Nanobody substitutions against a Corynebacterium threonine/serine exporter family protein

Target sequence: MADNHVEFAQEANTALRFGMLLLSAGASSYRVIRAVKRCARSLGFDKADALVGFNTISCTFHHGEEFRTVSPRW

Starting nanobody (VHH) sequence: QVQLQESGGGLVQPGGSLRLSCTASESSFNFVLMGWYRQISGKERELVARITFETGRTDYSDSVKGRFTITRDNTKNTVYLQMNSLKRGDTAVYYCNALGPAGRDLEDIWGQGTQVTVSS

Computed backbone of the complex, before any changes:
Amino acid sequence: MADNHVEFAQEANTALRFGMLLLSAGASSYRVIRAVKRCARSLGFDKADALVGFNTISCTFHHGEEFRTVSPRW
Amino acid sequence: QVQLQESGGGLVQPGGSLRLSCTASESSFNFVLMGWYRQISGKERELVARITFETGRTDYSDSVKGRFTITRDNTKNTVYLQMNSLKRGDTAVYYCNALGPAGRDLEDIWGQGTQVTVSS
């Protein structure tokens, strides 16, 4: 595996994964959004915004002047 | 229902070393991170060190950088804090903390604390 991981990208994927775990466990959209934001701050992001839809999440994470939007495929 | 059990605290002279351990009590275990906080008498609880469970990324308070090292055992629900070059100012109750899913929410789980005393 190449050592070209973006530190920011791994943490974003982690926060998304925990959001999806809670959604799959039946958490309300409000709880999922709150959890993703809390997870993101714990992982070193300045801010996170989440959009929770039917069985899916799209998240945008901010670190300094950079941001990254991640979601399950598509 | 995860519980955290700390061990390894005690009395040590300045310049000495201690190693703290924290073991989570259960089973299927999906933490965002684990770490150590401390409460110096008369002060608010403060972060010492934390480690991201999935990636192993560590974060340290400025006051302990270069002296303390947090590690985790991938085969156990355990994190360690190696504390070297201890100073009198490191005297505190050290608390283990974990953040992870608990049912339908993320939850902070705290240990009972272990006393570290640096004195001659």

The site on this Corynebacterium threonine/serine exporter family protein is mostly helical. Target Phe18, Leu21, Leu22, Ala35, Cys39 and Leu43 form a hydrophobic patch, accompanied by acidic Glu7 and Glu11 and basic Arg17, Arg31, Arg34 and Arg38. Numbering is sequential along each chain and follows no antibody scheme.

All structures and outcomes here come from computation, with nothing measured experimentally. Each mutant carries substitutions in the nanobody and is compared with the baseline, the best design so far, which changes only when a mutant outranks it.

Glu54Ser, Thr55Tyr and Leu106Asp together rank far below the starting design. In that design, CDR2 Glu54 hydrogen bonds to target Thr14 and pairs with target Arg17, binder Thr55 touches target Gln10, and CDR3 Leu106 covers target Ala35 and Cys39. The mutant cannot be placed reliably. Losing a salt bridge and pushing a carboxylate against a nonpolar surface are both plausible causes.

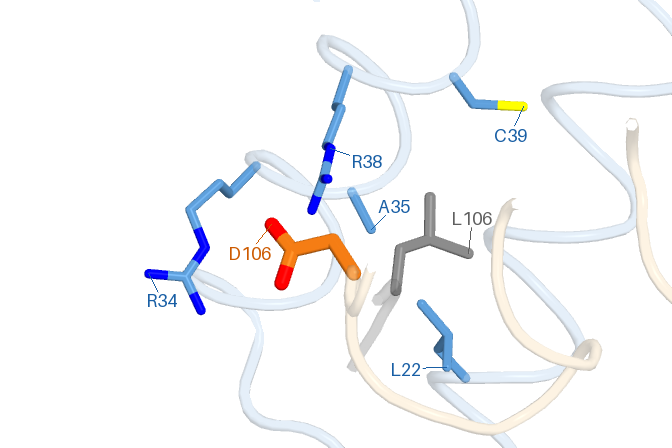
Leu106Asp is overlaid on the baseline pose near target Ala35, Arg38 and Cys39, with the old side chain gray, the new one orange and target residues blue. Dashes in these pictures mark polar contacts in a single prediction; the text goes by what most predictions agree on, which may be fewer bonds.

With Phe29Leu, Ala102Glu and Leu106Val, the ranking is essentially unchanged, and the starting design stays. Binder positions 29 and 102 make no consistent contact before or after. Valine reaches target Ala35 and Cys39 as leucine does, so a shorter aliphatic side chain appears acceptable, although binder Val32 loses touch with target Cys39.

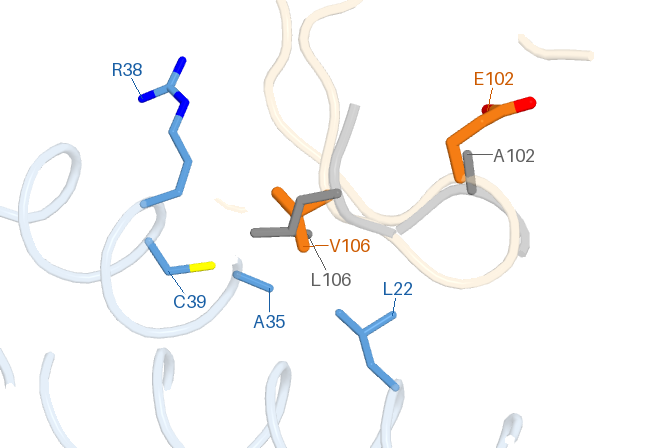
Leu106Val and Ala102Glu are shown with target Leu22, Ala35 and Cys39.

Pro101Met, Ala102Glu and Leu106Val make a poorer predicted binder. In the baseline, CDR3 Pro101 rests on target Phe18, but the mutant has no dependable model to compare. Contacts therefore do not explain the drop, which may belong to the combination rather than to any one residue.

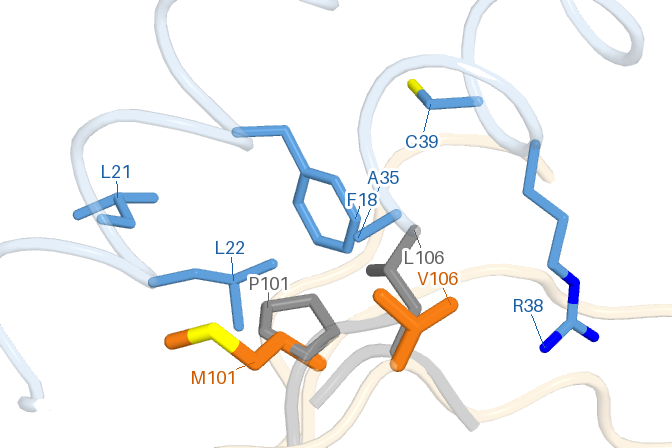
Leu106Val and Pro101Met appear with target Phe18, Leu21, Ala35 and Cys39.

The mutant with Arg57His, Leu99Asp and Asp105Trp ranks much lower. Binder Arg57 normally forms salt bridges with target Glu7 and Glu11, binder Asp105 does so with target Arg31 and Arg34, and binder Leu99 lies against target Arg38. The new placement is uncertain, but removing complementary charges from both CDR2 and CDR3 is a likely cost.

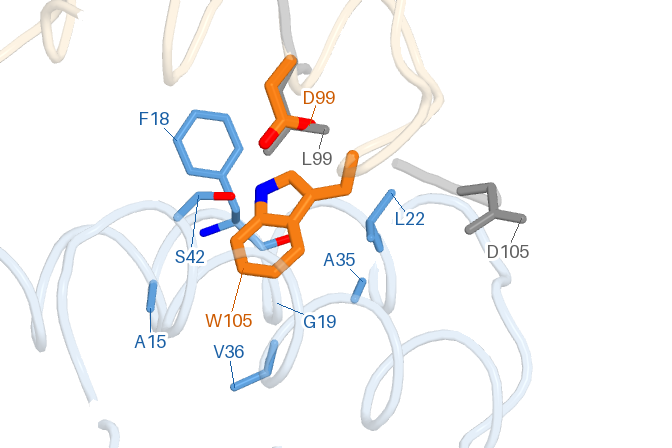
Asp105Trp and Leu99Asp are overlaid on the baseline pose, with target Phe18, Leu22, Ala35 and Ser42.

Combining Thr52Ala, Gly100Ala and Leu106Val gives a better predicted binder, and all three enter the baseline. Binder Val106 keeps target Ala35 and Cys39 and adds Arg38. Binder Ala52 only grazes target Leu43, which threonine sat against, and position 100 still has no regular partner. Elsewhere, binder Arg50, Arg57 and Pro101 gain packing with target Ser42, Glu11 and Leu21, respectively. The smaller side chains at 52 and 106 may let the loops settle closer, though no substitution can be credited alone.

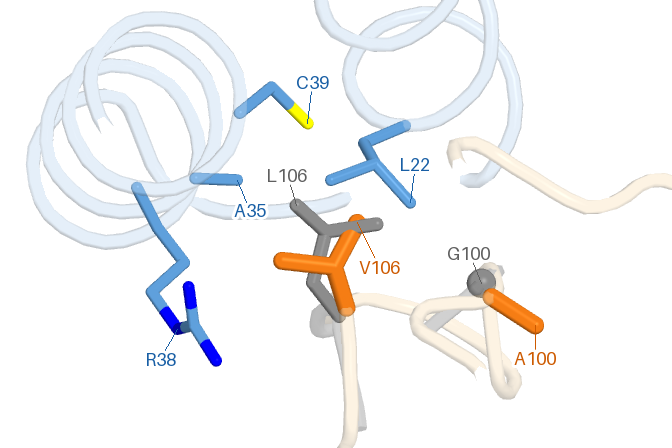
Leu106Val and Gly100Ala are drawn with target Ala35, Arg38 and Cys39.

Pro101Arg with Asp108Thr ranks far lower than this baseline. Binder Pro101 lies on target Phe18 and Leu21, and binder Asp108 pairs with target Arg38. No trustworthy pose emerges for the mutant, perhaps because it brings a positive charge to the hydrophobic patch while taking a partner away from a target arginine.

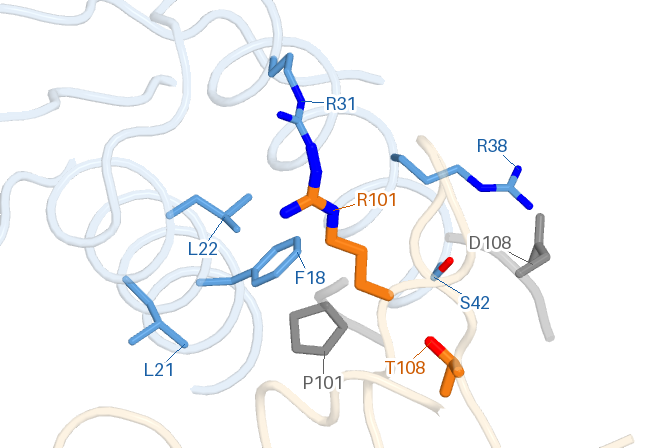
Pro101Arg and Asp108Thr are shown with target Phe18, Leu21 and Arg38.

Leu33Thr and Pro101Met yield a far better predicted binder, and both are carried forward. In CDR1, Leu33 only leans on target Ser42, whereas threonine also hydrogen bonds to it and reaches target Leu43. Binder Met101 retains target Phe18 and Leu21 and extends to Leu22. A hydroxyl suits the serine and a long, flexible nonpolar chain suits the patch, so either or both may account for the gain.

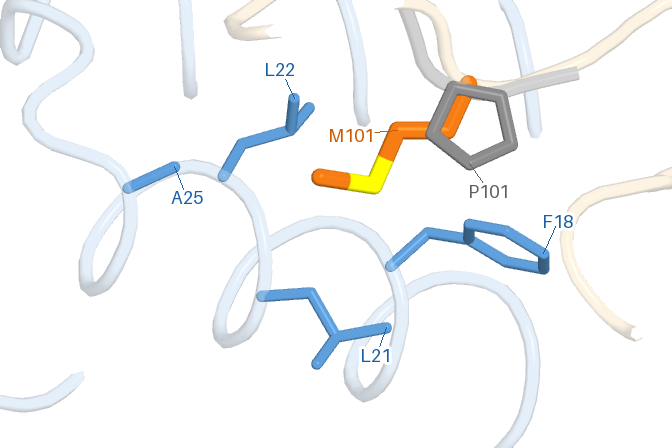
Pro101Met appears with target Phe18, Leu21, Leu22 and Ala25.

The Glu54Arg and Thr55Ser mutant ranks lower. Binder position 54 gives up its hydrogen bond to target Thr14 and its salt bridge to target Arg17, and now holds a positive charge near that arginine. Binder Ser55 still touches target Gln10 and hydrogen bonds to Glu11, losing only packing on the latter. The charge reversal is the likelier cause.

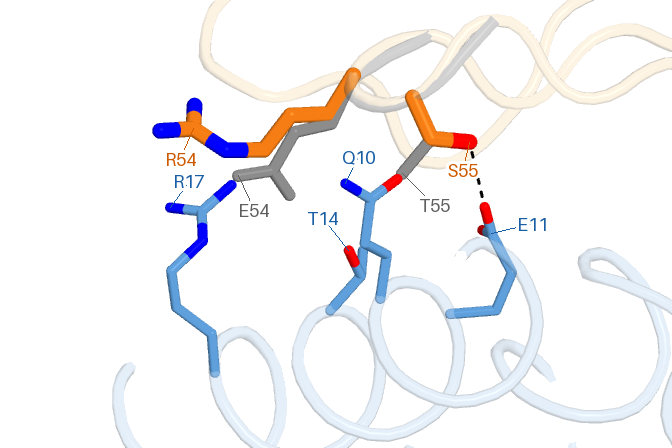
Thr55Ser and Glu54Arg are drawn with target Gln10, Glu11, Thr14 and Arg17.

Phe31Asp, Ala52Ser and Leu99Val produce a much poorer predicted binder. Binder positions 31 and 52 remain marginal contacts, while position 99 shifts from target Arg38 to Ser42. Binder Thr33 loses its hydrogen bond to target Ser42 and its contact with Leu43, and binder Thr55 no longer packs against target Glu11. New packing elsewhere apparently fails to compensate.

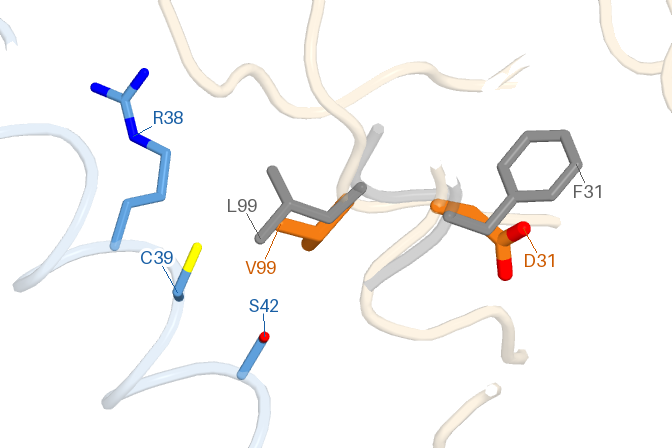
Leu99Val and Phe31Asp are shown with target Arg38, Cys39 and Ser42.

With Glu54Tyr, Arg57Gln and Asp59Asn, the design ranks far lower. In the baseline, binder Glu54 engages target Thr14 and Arg17, binder Arg57 lies along target Phe8 and Glu11, and binder Asp59 has no stable contact. The mutant's position is unresolved, possibly because neutralizing these residues removes the charge match between CDR2 and the target.

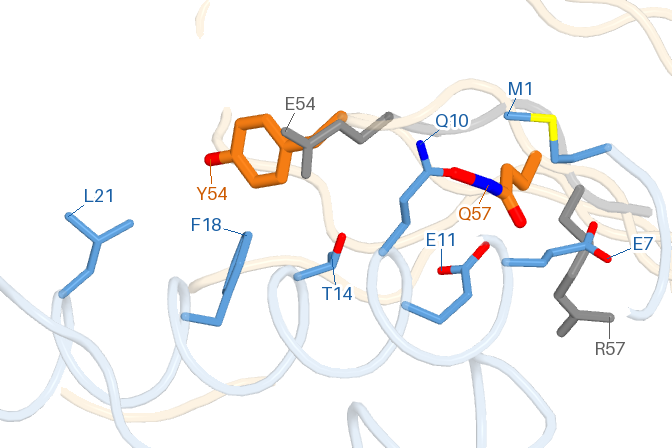
Arg57Gln and Glu54Tyr appear with target Glu7, Glu11 and Thr14.

Phe29Leu plus Arg104Lys ranks about level with the baseline and is not kept. Binder position 29 still makes no lasting contact. Binder Lys104 stays against the target loop at Gly26 and Ala27 but loses Ala25, which suggests that this part of the site does not specifically need arginine.

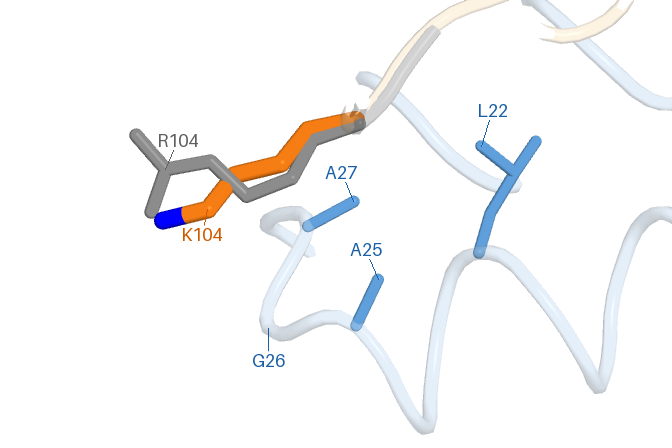
Arg104Lys is drawn with target Ala25, Gly26 and Ala27.

Arg57Ser, Thr58Arg and Gly103Met lower the ranking. Binder Ser57 touches target Glu7 in place of Phe8 and Glu11, while the larger side chains at 58 and 103 gain nothing. Binder Leu99 moves from target Arg38 to Cys39, and binder Arg104 loses target Ala25 and Gly26. Both the shorter reach at 57 and the disturbed CDR3 contacts could contribute.

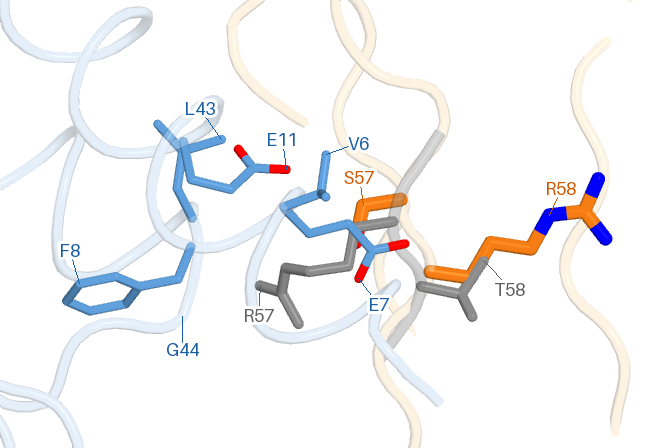
Arg57Ser and Thr58Arg are shown with target Glu7, Phe8 and Glu11.

The mutant carrying Phe31Pro, Arg50Ser and Leu99Gln is a far poorer predicted binder. Baseline Arg50 hydrogen bonds to the backbone of target Ser42, binder Leu99 meets target Arg38, and binder Phe31 just brushes target Phe18. The new contacts cannot be established. Serine is probably too short for the backbone bond, and proline may distort CDR1.

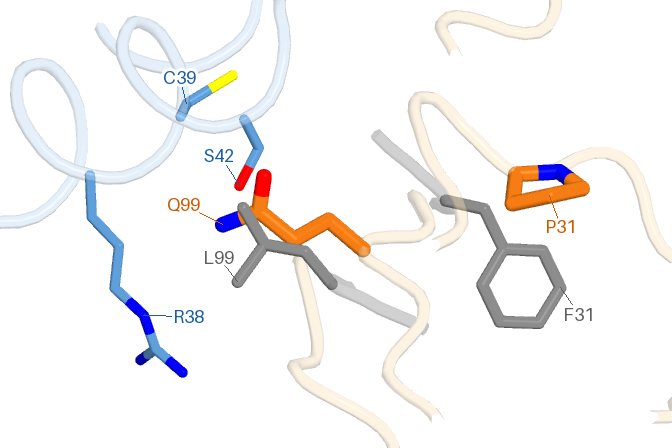
Leu99Gln and Phe31Pro appear with target Arg38, Cys39 and Ser42.

Gly103Lys, Asp105Glu and Val106Leu rank below the baseline. Binder Glu105 keeps the salt bridge to target Arg31 but not to Arg34. Binder Leu106 adds target Cys39 but lacks valine's backbone hydrogen bond to target Arg38, and binder Lys103 finds no steady partner. Binder Met101 also loses target Leu21, among other shifts. Even with the chemistry conserved, extra length at 105 or 106 may spoil the fit.

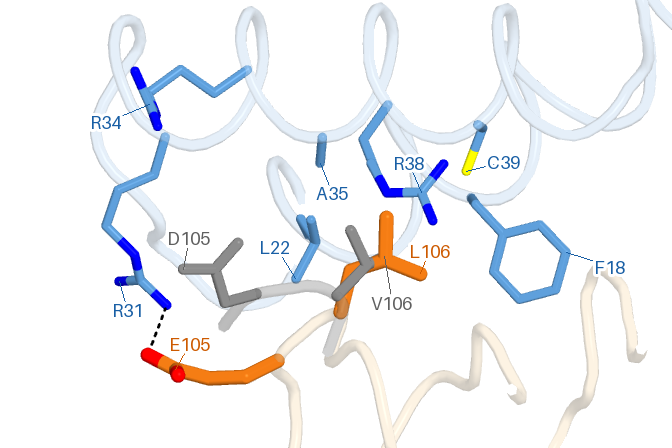
Val106Leu and Asp105Glu are drawn with target Arg31, Arg34, Arg38 and Cys39.

Phe29Leu, Asn30Leu and Phe31Val, all in CDR1, rank higher and join the baseline. Binder Asn30 only skims target Phe18 in the preceding baseline, whereas leucine packs against it. Binder position 29 still lacks a regular contact, and 31 remains peripheral. Better nonpolar cover of the aromatic ring is the simplest explanation, though Asn30Leu is not tested alone.

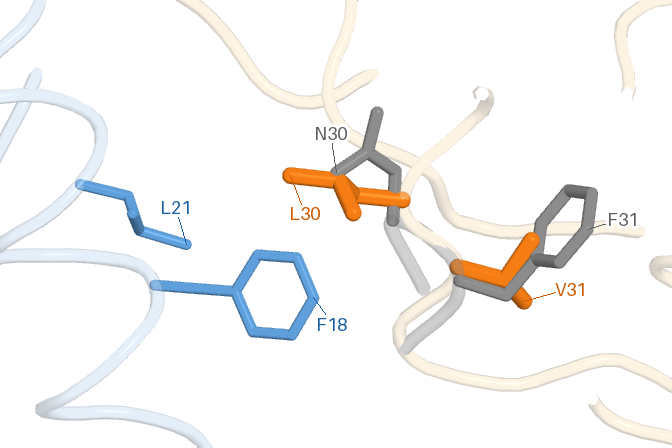
Asn30Leu and Phe31Val are shown with target Phe18 and Leu21.

Arg50His, Thr55Lys and Val106Phe give a much poorer predicted binder. The replaced residues hydrogen bond to target Ser42, Glu11 and Arg38, respectively, and the mutant settles into no convincing pose. Histidine may lack the reach of arginine, and phenylalanine may be too bulky for the space beside target Ala35 and Cys39.

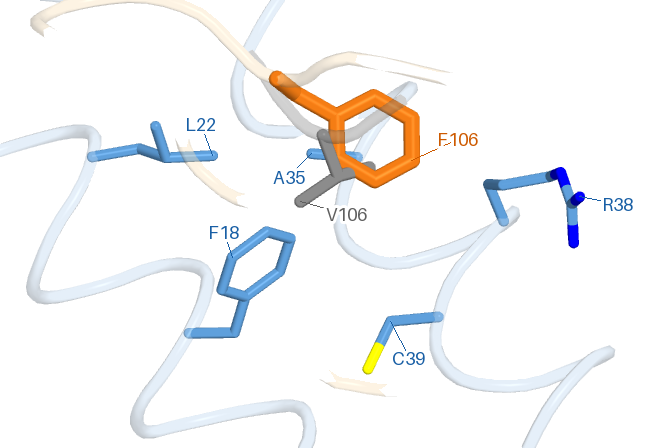
Val106Phe appears with target Phe18, Ala35, Arg38 and Cys39.

With Val31Phe, Met101Pro and Val106Ile, the nanobody ranks lower. Binder position 31 hardly meets target Phe18 either way, and proline at 101 gives up target Leu22. Binder Ile106 picks up target Phe18 and Leu22 but loses both packing and the backbone hydrogen bond with target Arg38. The added nonpolar contact seems not to repay these losses.

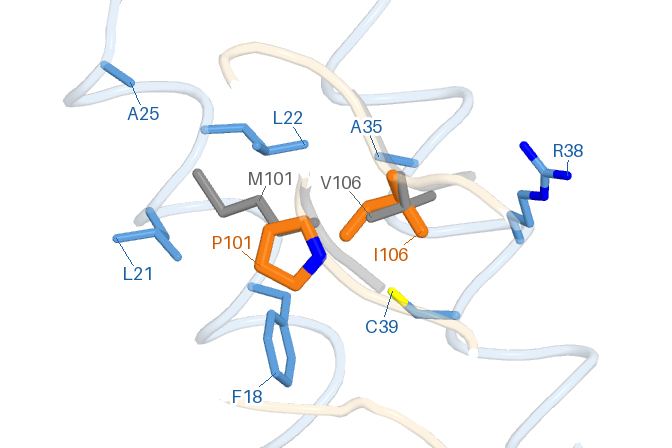
Val106Ile and Met101Pro are drawn with target Phe18, Leu22 and Arg38.

Arg50Leu, Arg57Tyr and Leu99Thr rank far below the baseline. There, binder Arg50 bonds to the backbone of target Ser42, binder Arg57 pairs with target Glu7 while lying along Phe8 and Glu11, and binder Leu99 rests on target Arg38. The mutant's geometry is unreliable, but leucine cannot supply that hydrogen bond, nor tyrosine that salt bridge, which may explain the fall.

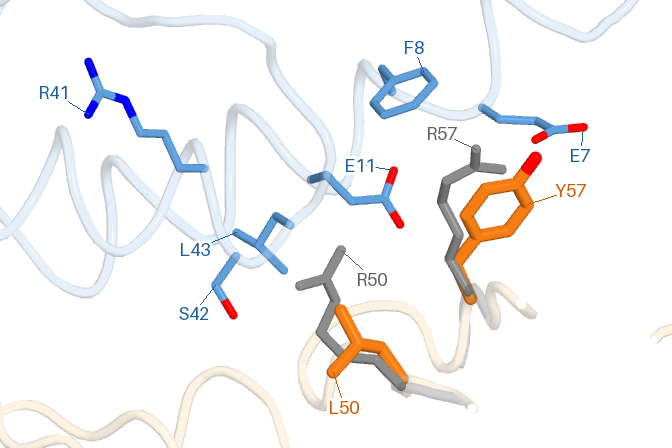
Arg57Tyr and Arg50Leu are overlaid on the baseline pose, with target Glu7, Phe8, Glu11 and Ser42.

The best design overall carries Phe29Leu, Asn30Leu, Phe31Val, Leu33Thr, Thr52Ala, Gly100Ala, Pro101Met and Leu106Val. It is a far better predicted binder than the start, and its interface is modelled with confidence.

Final sequence: QVQLQESGGGLVQPGGSLRLSCTASESSLLVVTMGWYRQISGKERELVARIAFETGRTDYSDSVKGRFTITRDNTKNTVYLQMNSLKRGDTAVYYCNALAMAGRDVEDIWGQGTQVTVSS

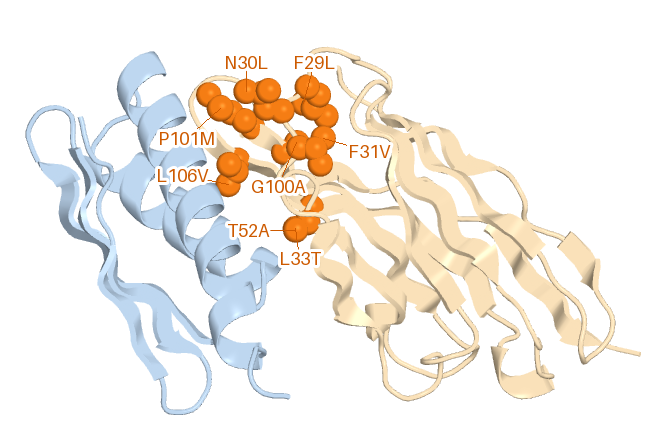
The final complex is shown with the target pale blue, the binder pale orange and the side chains that differ from the start as orange spheres.

The predictions favor a binder that covers the target's hydrophobic patch with nonpolar side chains of suitable size. Binder Leu30, Val32 and Met101 gather around target Phe18, with the methionine extending to target Leu21 and Leu22. A compact valine at binder position 106 fits target Ala35, Arg38 and Cys39, and leucine is preferred at binder position 99.

Around the patch, they favor matched polar partners: binder Glu54 for target Arg17, binder Asp105 for target Arg31 and Arg34, binder Asp108 for target Arg38, and binder Arg57 for the target's acidic Glu7 and Glu11. Binder Thr33 and Arg50 supply hydrogen bonds to target Ser42, and binder Thr55 to target Glu11. Binder positions 29 and 104 tolerate conservative changes.

The designs that rank lower include those that remove or reverse the paired charges, put a charge at binder position 101 or 106, enlarge Val106, or replace Arg50 or Leu99. These are the changes to avoid, bearing in mind that each preference is inferred from substitutions made in combination.